What shapes a minibinder's interface with a Thiothrix DUF4402 protein

The starting design is a 67-residue minibinder whose strands and loops lie against a DUF4402 domain-containing protein from Thiothrix. Every structure and binding outcome here is predicted by computation, not measured.

Target sequence: MTTRIITVRTTMKTRLLIFSFIALSSSVVYADTDTATDTQTLSLTVPLVALIDVEDISPTFAFTAPTEAGQGFEDMEPPINNKPKIAISSNNSNAKLNAHIDTDLSTANIALQIEANGLCGATKTLSMTDKTLCTIGMTKTLGSEITIRAMPSSLGGMIPYGPHTANIIYTLTQN

Starting binder sequence: SYRLYREGGTLYIQVNENERFEVESAYLDDEFLVVSGYLIDKDGERTAQKAPVPKANIEVEPTAFLQ

The two are predicted to dock like this:
């Protein structure tokens, strides 16, 4: 390295060599580089979001009548409207989707299950007590599918004649 | 009331004097025991069934805890 320094020598070449750079000896590069910094604080407010919409369809289940004496209900017709879509908007990491039924179906030996596989992979048997289907957290989904299933709630028992109805009540909680 | 017991390493639920349920899998879901398996009639005919059975309807016999 021929040092260049800098010297500068003007001998010419060197002068220039220098020293375009060096002419910069006036040159701020080695002049003090003081930094002045000032800070401005920004404050943002994000509202709490808890929105839920369940597709307005009515699930229908029908058991297939037995064909021989001594048989119970072992089969069902294909269910109708048993896969509603749920849309959720939540900005809380602890948000939970809960559900319950408003009618005690156990007296009719009927159980309802929700499979939330399109949303959180949980399966829960419903009762009149509110149940956590899943902790969904922060999410924006426009129609995750859930599956509602009906089945007997007893082994080998009969289901009473007549219509059986219940409402499923969904709740999105963020506490 | 159902009786839950183990026989030959397999869990059974005695449904009535003529039928028992061979438990293939089970899990607890709050107040329910959700069972999957086969209902076995007096002639040995097997029918697949799944049911969420209230735990209050199940009496556990000591043999259910054997392995």
């Amino acid at each position: 390295m021929t040092t260049r320094i800098i010297t500068v020598r003007t001998t010419m070449k060197t002068r220039l060599l220098i020293f375009s750079f060096i002419a910069l000896s006036s040159s701020v590069v080695y002049a003090d580089t003081d930094t002045a910094t000032d800070t401005q604080t920004l404050s943002l407010t994000v509202p709490l979001v808890a929105l839920i919409d369940v597709e307005d369809i009515s699930p229908t289940f029908a058991f297939t009548a037995p064909t021989e004496a001594g048989q119970g209900f072992e089969d069902m017709e294909p269910p109708i409207n048993n896969k509603p879509k749920i849309a959720i908007s939540s900005n809380n990491s602890n948000a939970k989707l809960n559900a319950h039924i408003d009618t005690d179906l156990s007296t009719a030996n009927i159980a309802l299950q929700i499979e939330a596989n399109g949303l959180c992979g949980a399966t829960k048997t419903l009762s009149m007590t509110d149940k956590t289907l899943c902790t969904i957290g922060m999410t924006k989904t426009l129609g995750s599918e859930i599956t509602i299933r009906a089945m007997p709630s007893s082994l080998g028992g009969m289901i009473p004649y007549g219509p059986h109805t219940a409402n499923i009540i969904y709740t999105l909680t963020q506490n | 009331s159902y009786r839950l017991y183990r026989e030959g390493g397999t869990l059974y639920i005695q449904v009535n004097e003529n039928e028992r349920f061979e438990v293939e899998s089970a899990y607890l879901d709050d107040e329910f025991l959700v069972v999957s398996g086969y209902l076995i009639d007096k002639d040995g005919e097997r029918t697949a069934q799944k049911a969420p059975v209230p735990k209050a309807n199940i009496e556990v016999e000591p043999t259910a805890f054997l392995q």

Binder residues I13, V15, F21, V35, Q49 and V53 gather around L155 in a target loop, and binder Y2 hydrogen-bonds to that leucine's backbone. In a second patch, the binder's D29, D30, E31 and F32 meet the target's K124, T125, S127 and K131. Binder P52 rests on target A111, T125 and M151, while binder T47 touches target E74. Each round alters the current lead, the best design so far, and is compared with it. All substitutions are in the binder.

Round 1. E59D shortens an acidic loop residue that has no steady contact with the target. Predicted binding is essentially unchanged, and the starting design remains the lead. The aspartate makes no steady contact either, so keeping the charge on a shorter side chain seems to matter little here.

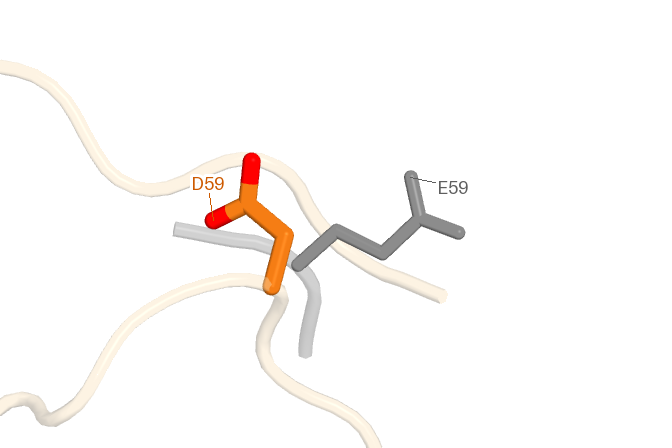
E59D, with no target residue near enough to draw; close-ups show the old side chain in gray, the new one in orange and target residues in blue. In every panel, a dashed line is a polar contact in that particular model; the discussion ignores those that don't recur across predictions.

Round 2. D29Y replaces a strand 3 aspartate that packs against target K124 and T125, forms a salt bridge with K124, and hydrogen-bonds to T125, including its backbone. The substitution is predicted to impair binding and is set aside. The variant cannot be placed reliably on the target. A bulky, neutral ring probably cannot reproduce the close polar pairing of a small carboxylate.

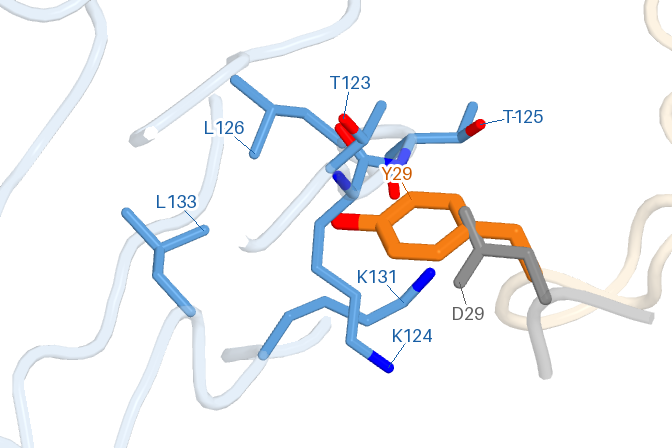
D29Y, overlaid on the lead's pose, near target K124, T125 and K131.

Round 3. N18D/T47R changes a loop asparagine with no steady target contact and the strand 6 threonine that touches target E74. The modelled interface improves, and the pair enters the lead. R47 packs against target Q71 as well as E74, and binder Q49 gains a hydrogen bond to the backbone of target G156. D18 makes no steady contact. A long, positive side chain plausibly suits the acidic E74, but neither substitution is tested alone.

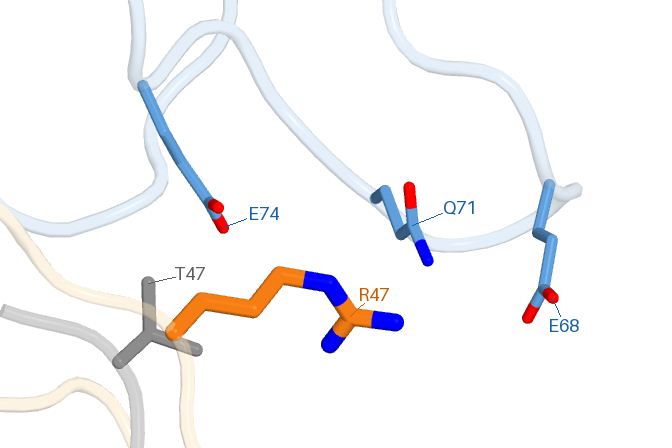
T47R beside target E68, Q71 and E74.

Round 4. F32L puts leucine in place of the strand 4 phenylalanine that lies against target T125. The modelled interface deteriorates, so F32 stays. No dependable bound arrangement emerges for the variant. Leucine is also hydrophobic, which suggests that the ring's size or flat face matters here.

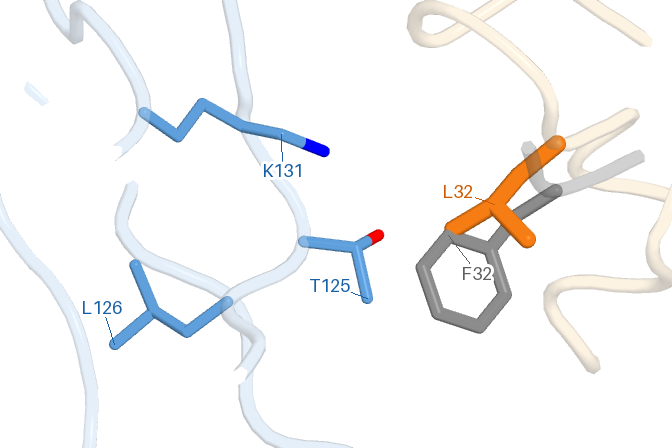
F32L near target T125, L126 and K131.

Round 5. A56K introduces a long, positive side chain at a loop position without steady target contact. This is predicted to improve binding, and K56 joins the current lead. The lysine finds no steady partner on the target, and binder R47 loses its packing against target E74. The contacts do not explain the gain.

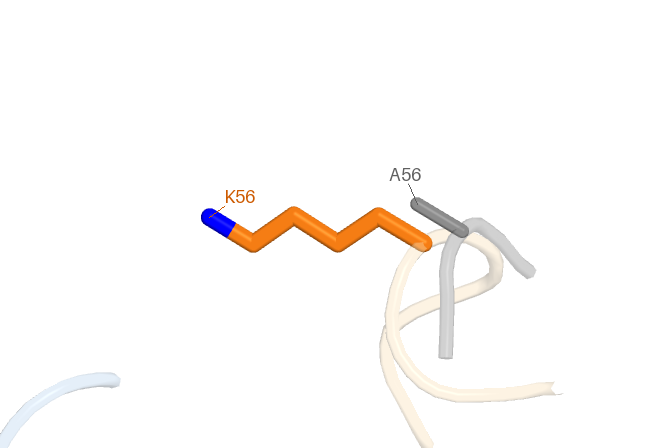
A56K, with no target residue close enough to show.

Round 6. D29E adds one methylene to the aspartate that pairs with target K124 and hydrogen-bonds to T125. Predicted binding is impaired, and the lead keeps D29. The glutamate preserves the packing and hydrogen bonds, but its salt bridge goes to target K131 instead of K124. Alongside D29Y, this suggests that the position needs the right reach as well as a negative charge.

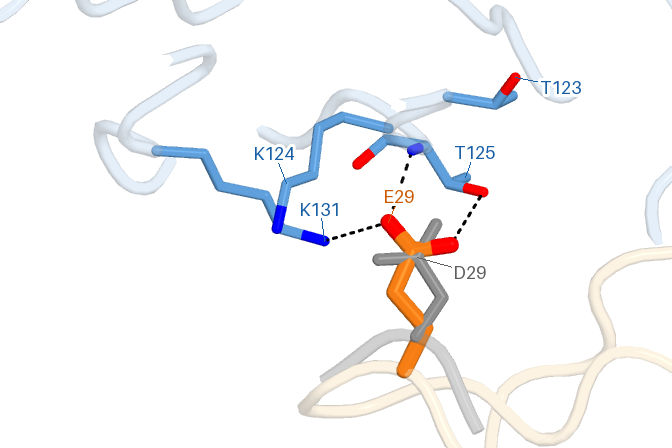
D29E among target T123, K124, T125 and K131.

Round 7. D30S removes the charge from a loop aspartate that forms salt bridges with target K124 and K131 and packs against the latter. The modelled interface deteriorates, and the substitution is dropped. Serine manages only a hydrogen bond to K131. Binder D29 picks up a salt bridge with K131 but stops packing against K124, and binder Q49 loses its packing on target E74. A neutral hydroxyl is probably a poor replacement for a carboxylate shared by two lysines.

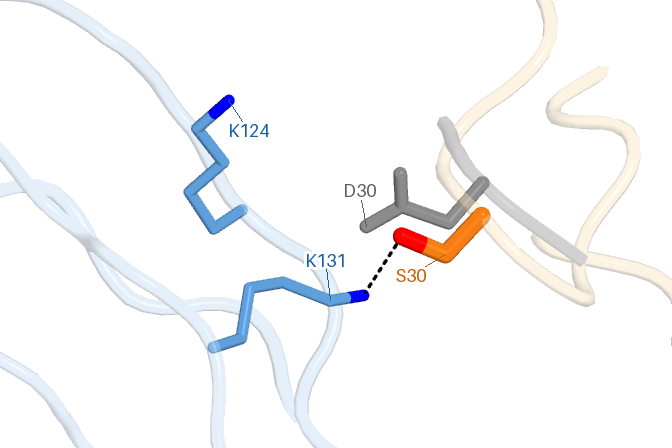
D30S with target K124 and K131.

Round 8. Y2F/D30V takes the hydroxyl off the loop tyrosine that packs against target L155 and hydrogen-bonds to its backbone, and makes the lysine-bridging aspartate hydrophobic. The pair is predicted to impair binding severely and is not kept. The variant's position on the target is uncertain. Valine cannot form salt bridges, consistent with round 7, and phenylalanine has no hydroxyl to offer a hydrogen bond, but their separate costs are unknown.

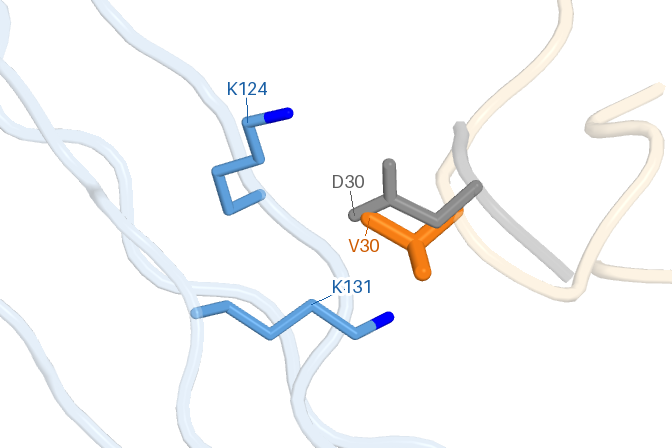
D30V, overlaid on the lead's pose, beside target K124 and K131.

Round 9. P52L replaces the strand 6 proline nestled against target A111, Q113, T125 and M151. The modelled interface deteriorates sharply, so proline is retained. The prediction settles on no reliable complex. Proline's compact ring may fit this surface in a way leucine cannot, and its restraint on the backbone may help shape the strand.

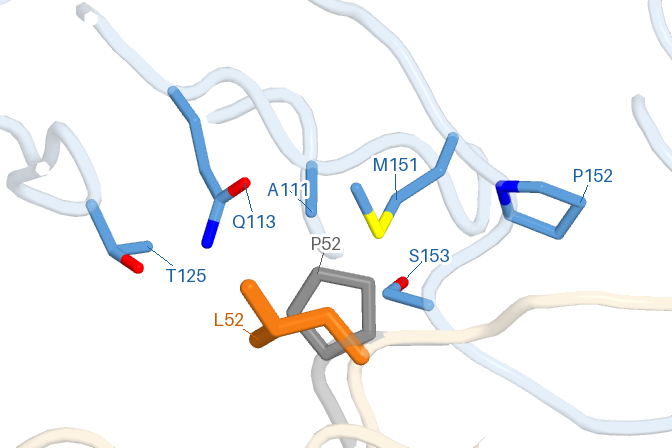
P52L facing target A111, Q113, T125 and M151.

Round 10. Q49E turns an amide into an acid in strand 6, where the glutamine packs against target E74 and L155 and hydrogen-bonds to the backbone of S154 and G156. Despite the similar shape, predicted binding is greatly impaired, and the lead stands. No trustworthy placement is found. Glutamate lacks the amide's ability to donate hydrogen bonds to backbone carbonyls and brings a negative charge near E74, either of which could explain the loss.

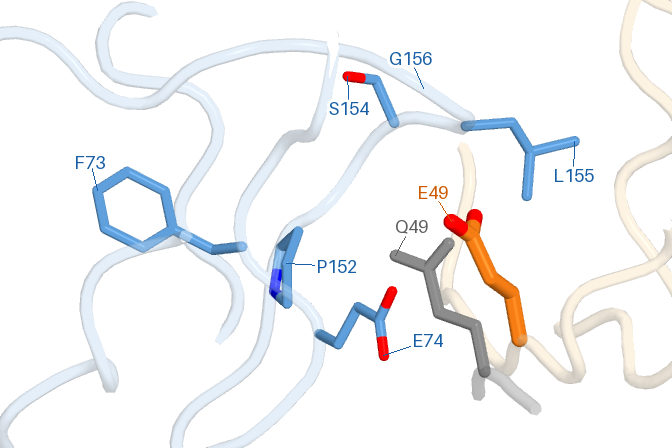
Q49E near target E74, S154, L155 and G156.

Round 11. D30Q/A51Q neutralizes the aspartate between target K124 and K131 and enlarges a strand 6 alanine that only grazes target P152, S154 and L155. The modelled interface deteriorates badly, and both are discarded. How this variant would sit is unresolved. Losing the charge at position 30 is again a likely cost, and glutamine at 51 may crowd the target loop, though that effect is not isolated.

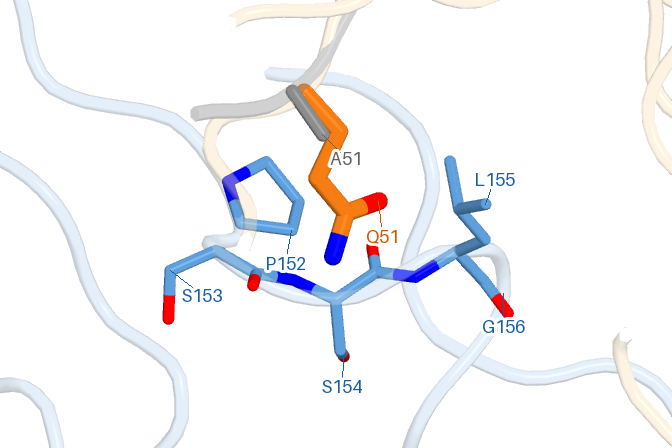
A51Q, overlaid on the lead's pose, along the target loop from P152 to G156.

Round 12. D29S/P52N changes both the aspartate that engages target K124 and T125 and the proline that rests on target A111, Q113, T125 and M151. Together they are predicted to impair binding heavily, and neither is carried forward. The model offers no convincing bound arrangement. Serine gives up the charge and asparagine the rigid, nonpolar ring, so both may contribute, in line with the earlier substitutions at these positions.

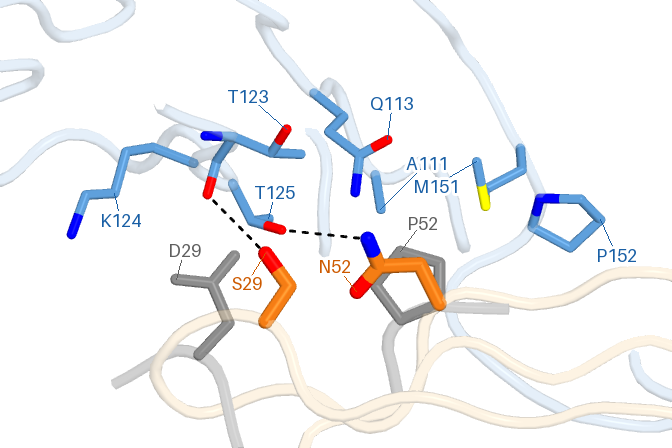
P52N and D29S near target A111, Q113, K124, T125 and M151.

Round 13. F21V/I58F shrinks a strand 3 phenylalanine that packs against target L155 and enlarges a loop isoleucine with no steady target contact. The modelled interface holds about level, leaving the lead as it is. V21 still touches L155, and F58 has no steady contact. Binder A51 gains packing against target S153, while binder Q49 loses its packing on E74 and its hydrogen bond to the S154 backbone. The substitutions could both be neutral, or they could cancel.

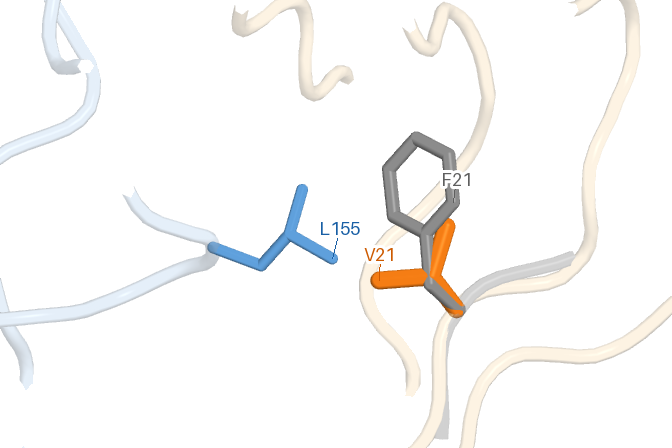
F21V beside target L155.

Round 14. R47N/A51L replaces the arginine that packs against target Q71 and forms a salt bridge with E74, together with the alanine that skims target P152, S154 and L155. Predicted binding suffers greatly, and the pair is rejected. The variant has no well-defined position on the target. Asparagine lacks arginine's reach and charge, and leucine may be too large at 51. As in round 11, the partner substitution leaves crowding unproven.

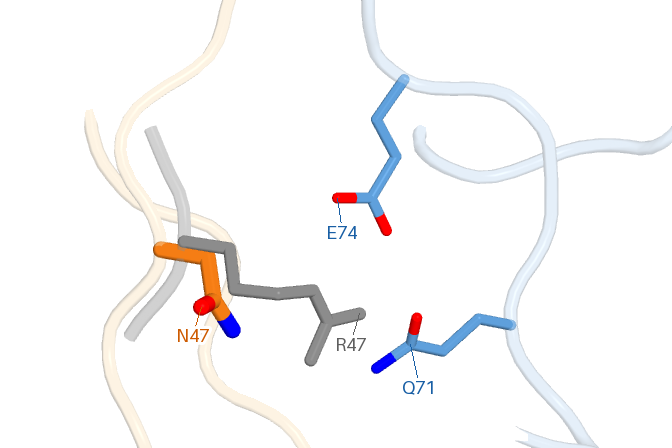
R47N, overlaid on the lead's pose, near target Q71 and E74.

Round 15. I58F now appears alone, at the loop position that makes no steady target contact. The modelled interface improves greatly, and this variant becomes the lead. F58 itself still has no steady contact, but binder L39, R47 and A51 gain packing against target L155, E74 and S153, respectively. The effect is presumably indirect, perhaps through the binder's own packing. By comparison, F21V appears to cancel this benefit in round 13, possibly because valine covers L155 less fully.

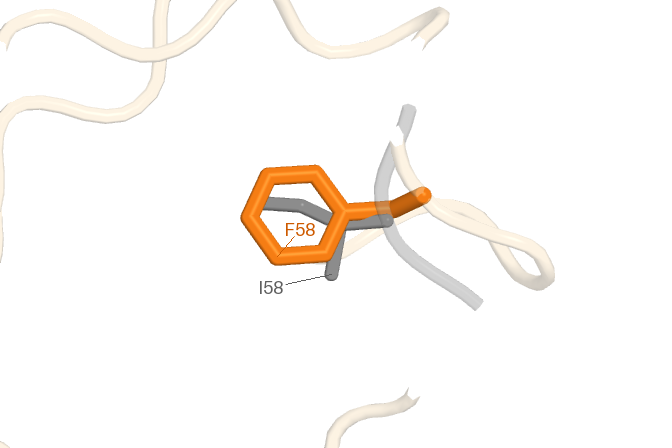
I58F, with no target residue within drawing range.

The best design overall is the round 15 variant, carrying N18D/T47R/A56K/I58F. It is predicted to bind far better than the starting design, and its interface is modelled with confidence.

Final binder sequence: SYRLYREGGTLYIQVNEDERFEVESAYLDDEFLVVSGYLIDKDGERRAQKAPVPKKNFEVEPTAFLQ

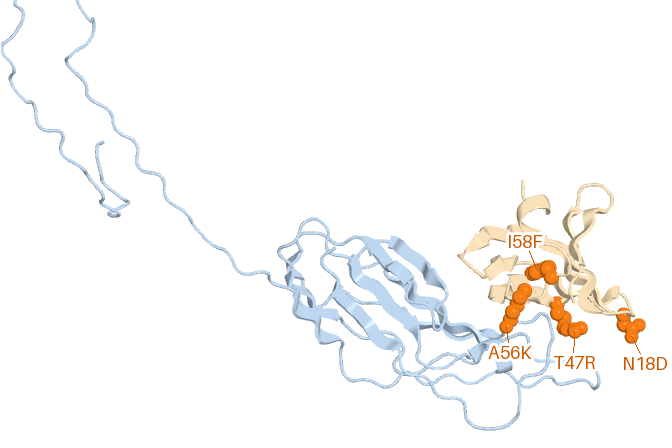
The final complex, with the target in pale blue, the binder in pale orange and side chains that differ from the start as orange spheres.

The predictions favor a binder that surrounds target L155 with largely hydrophobic side chains, here Y2, I13, V15, F21, L39 and V53, while a neutral amide at binder position 49 hydrogen-bonds to the neighboring backbone. Facing target K124 and K131, they favor aspartates at binder positions 29 and 30, supported by E31. Target T125 is best served by the binder's aromatic F32 and compact P52, which also covers A111, Q113 and M151. Arginine at 47 and alanine at 51 appear suitable, although the evidence comes from paired substitutions. Away from direct contact, K56 and especially F58 improve predicted binding. The changes to avoid are lengthening D29, neutralizing either aspartate, placing an acid at 49, replacing P52 and shrinking F32 or, probably, F21.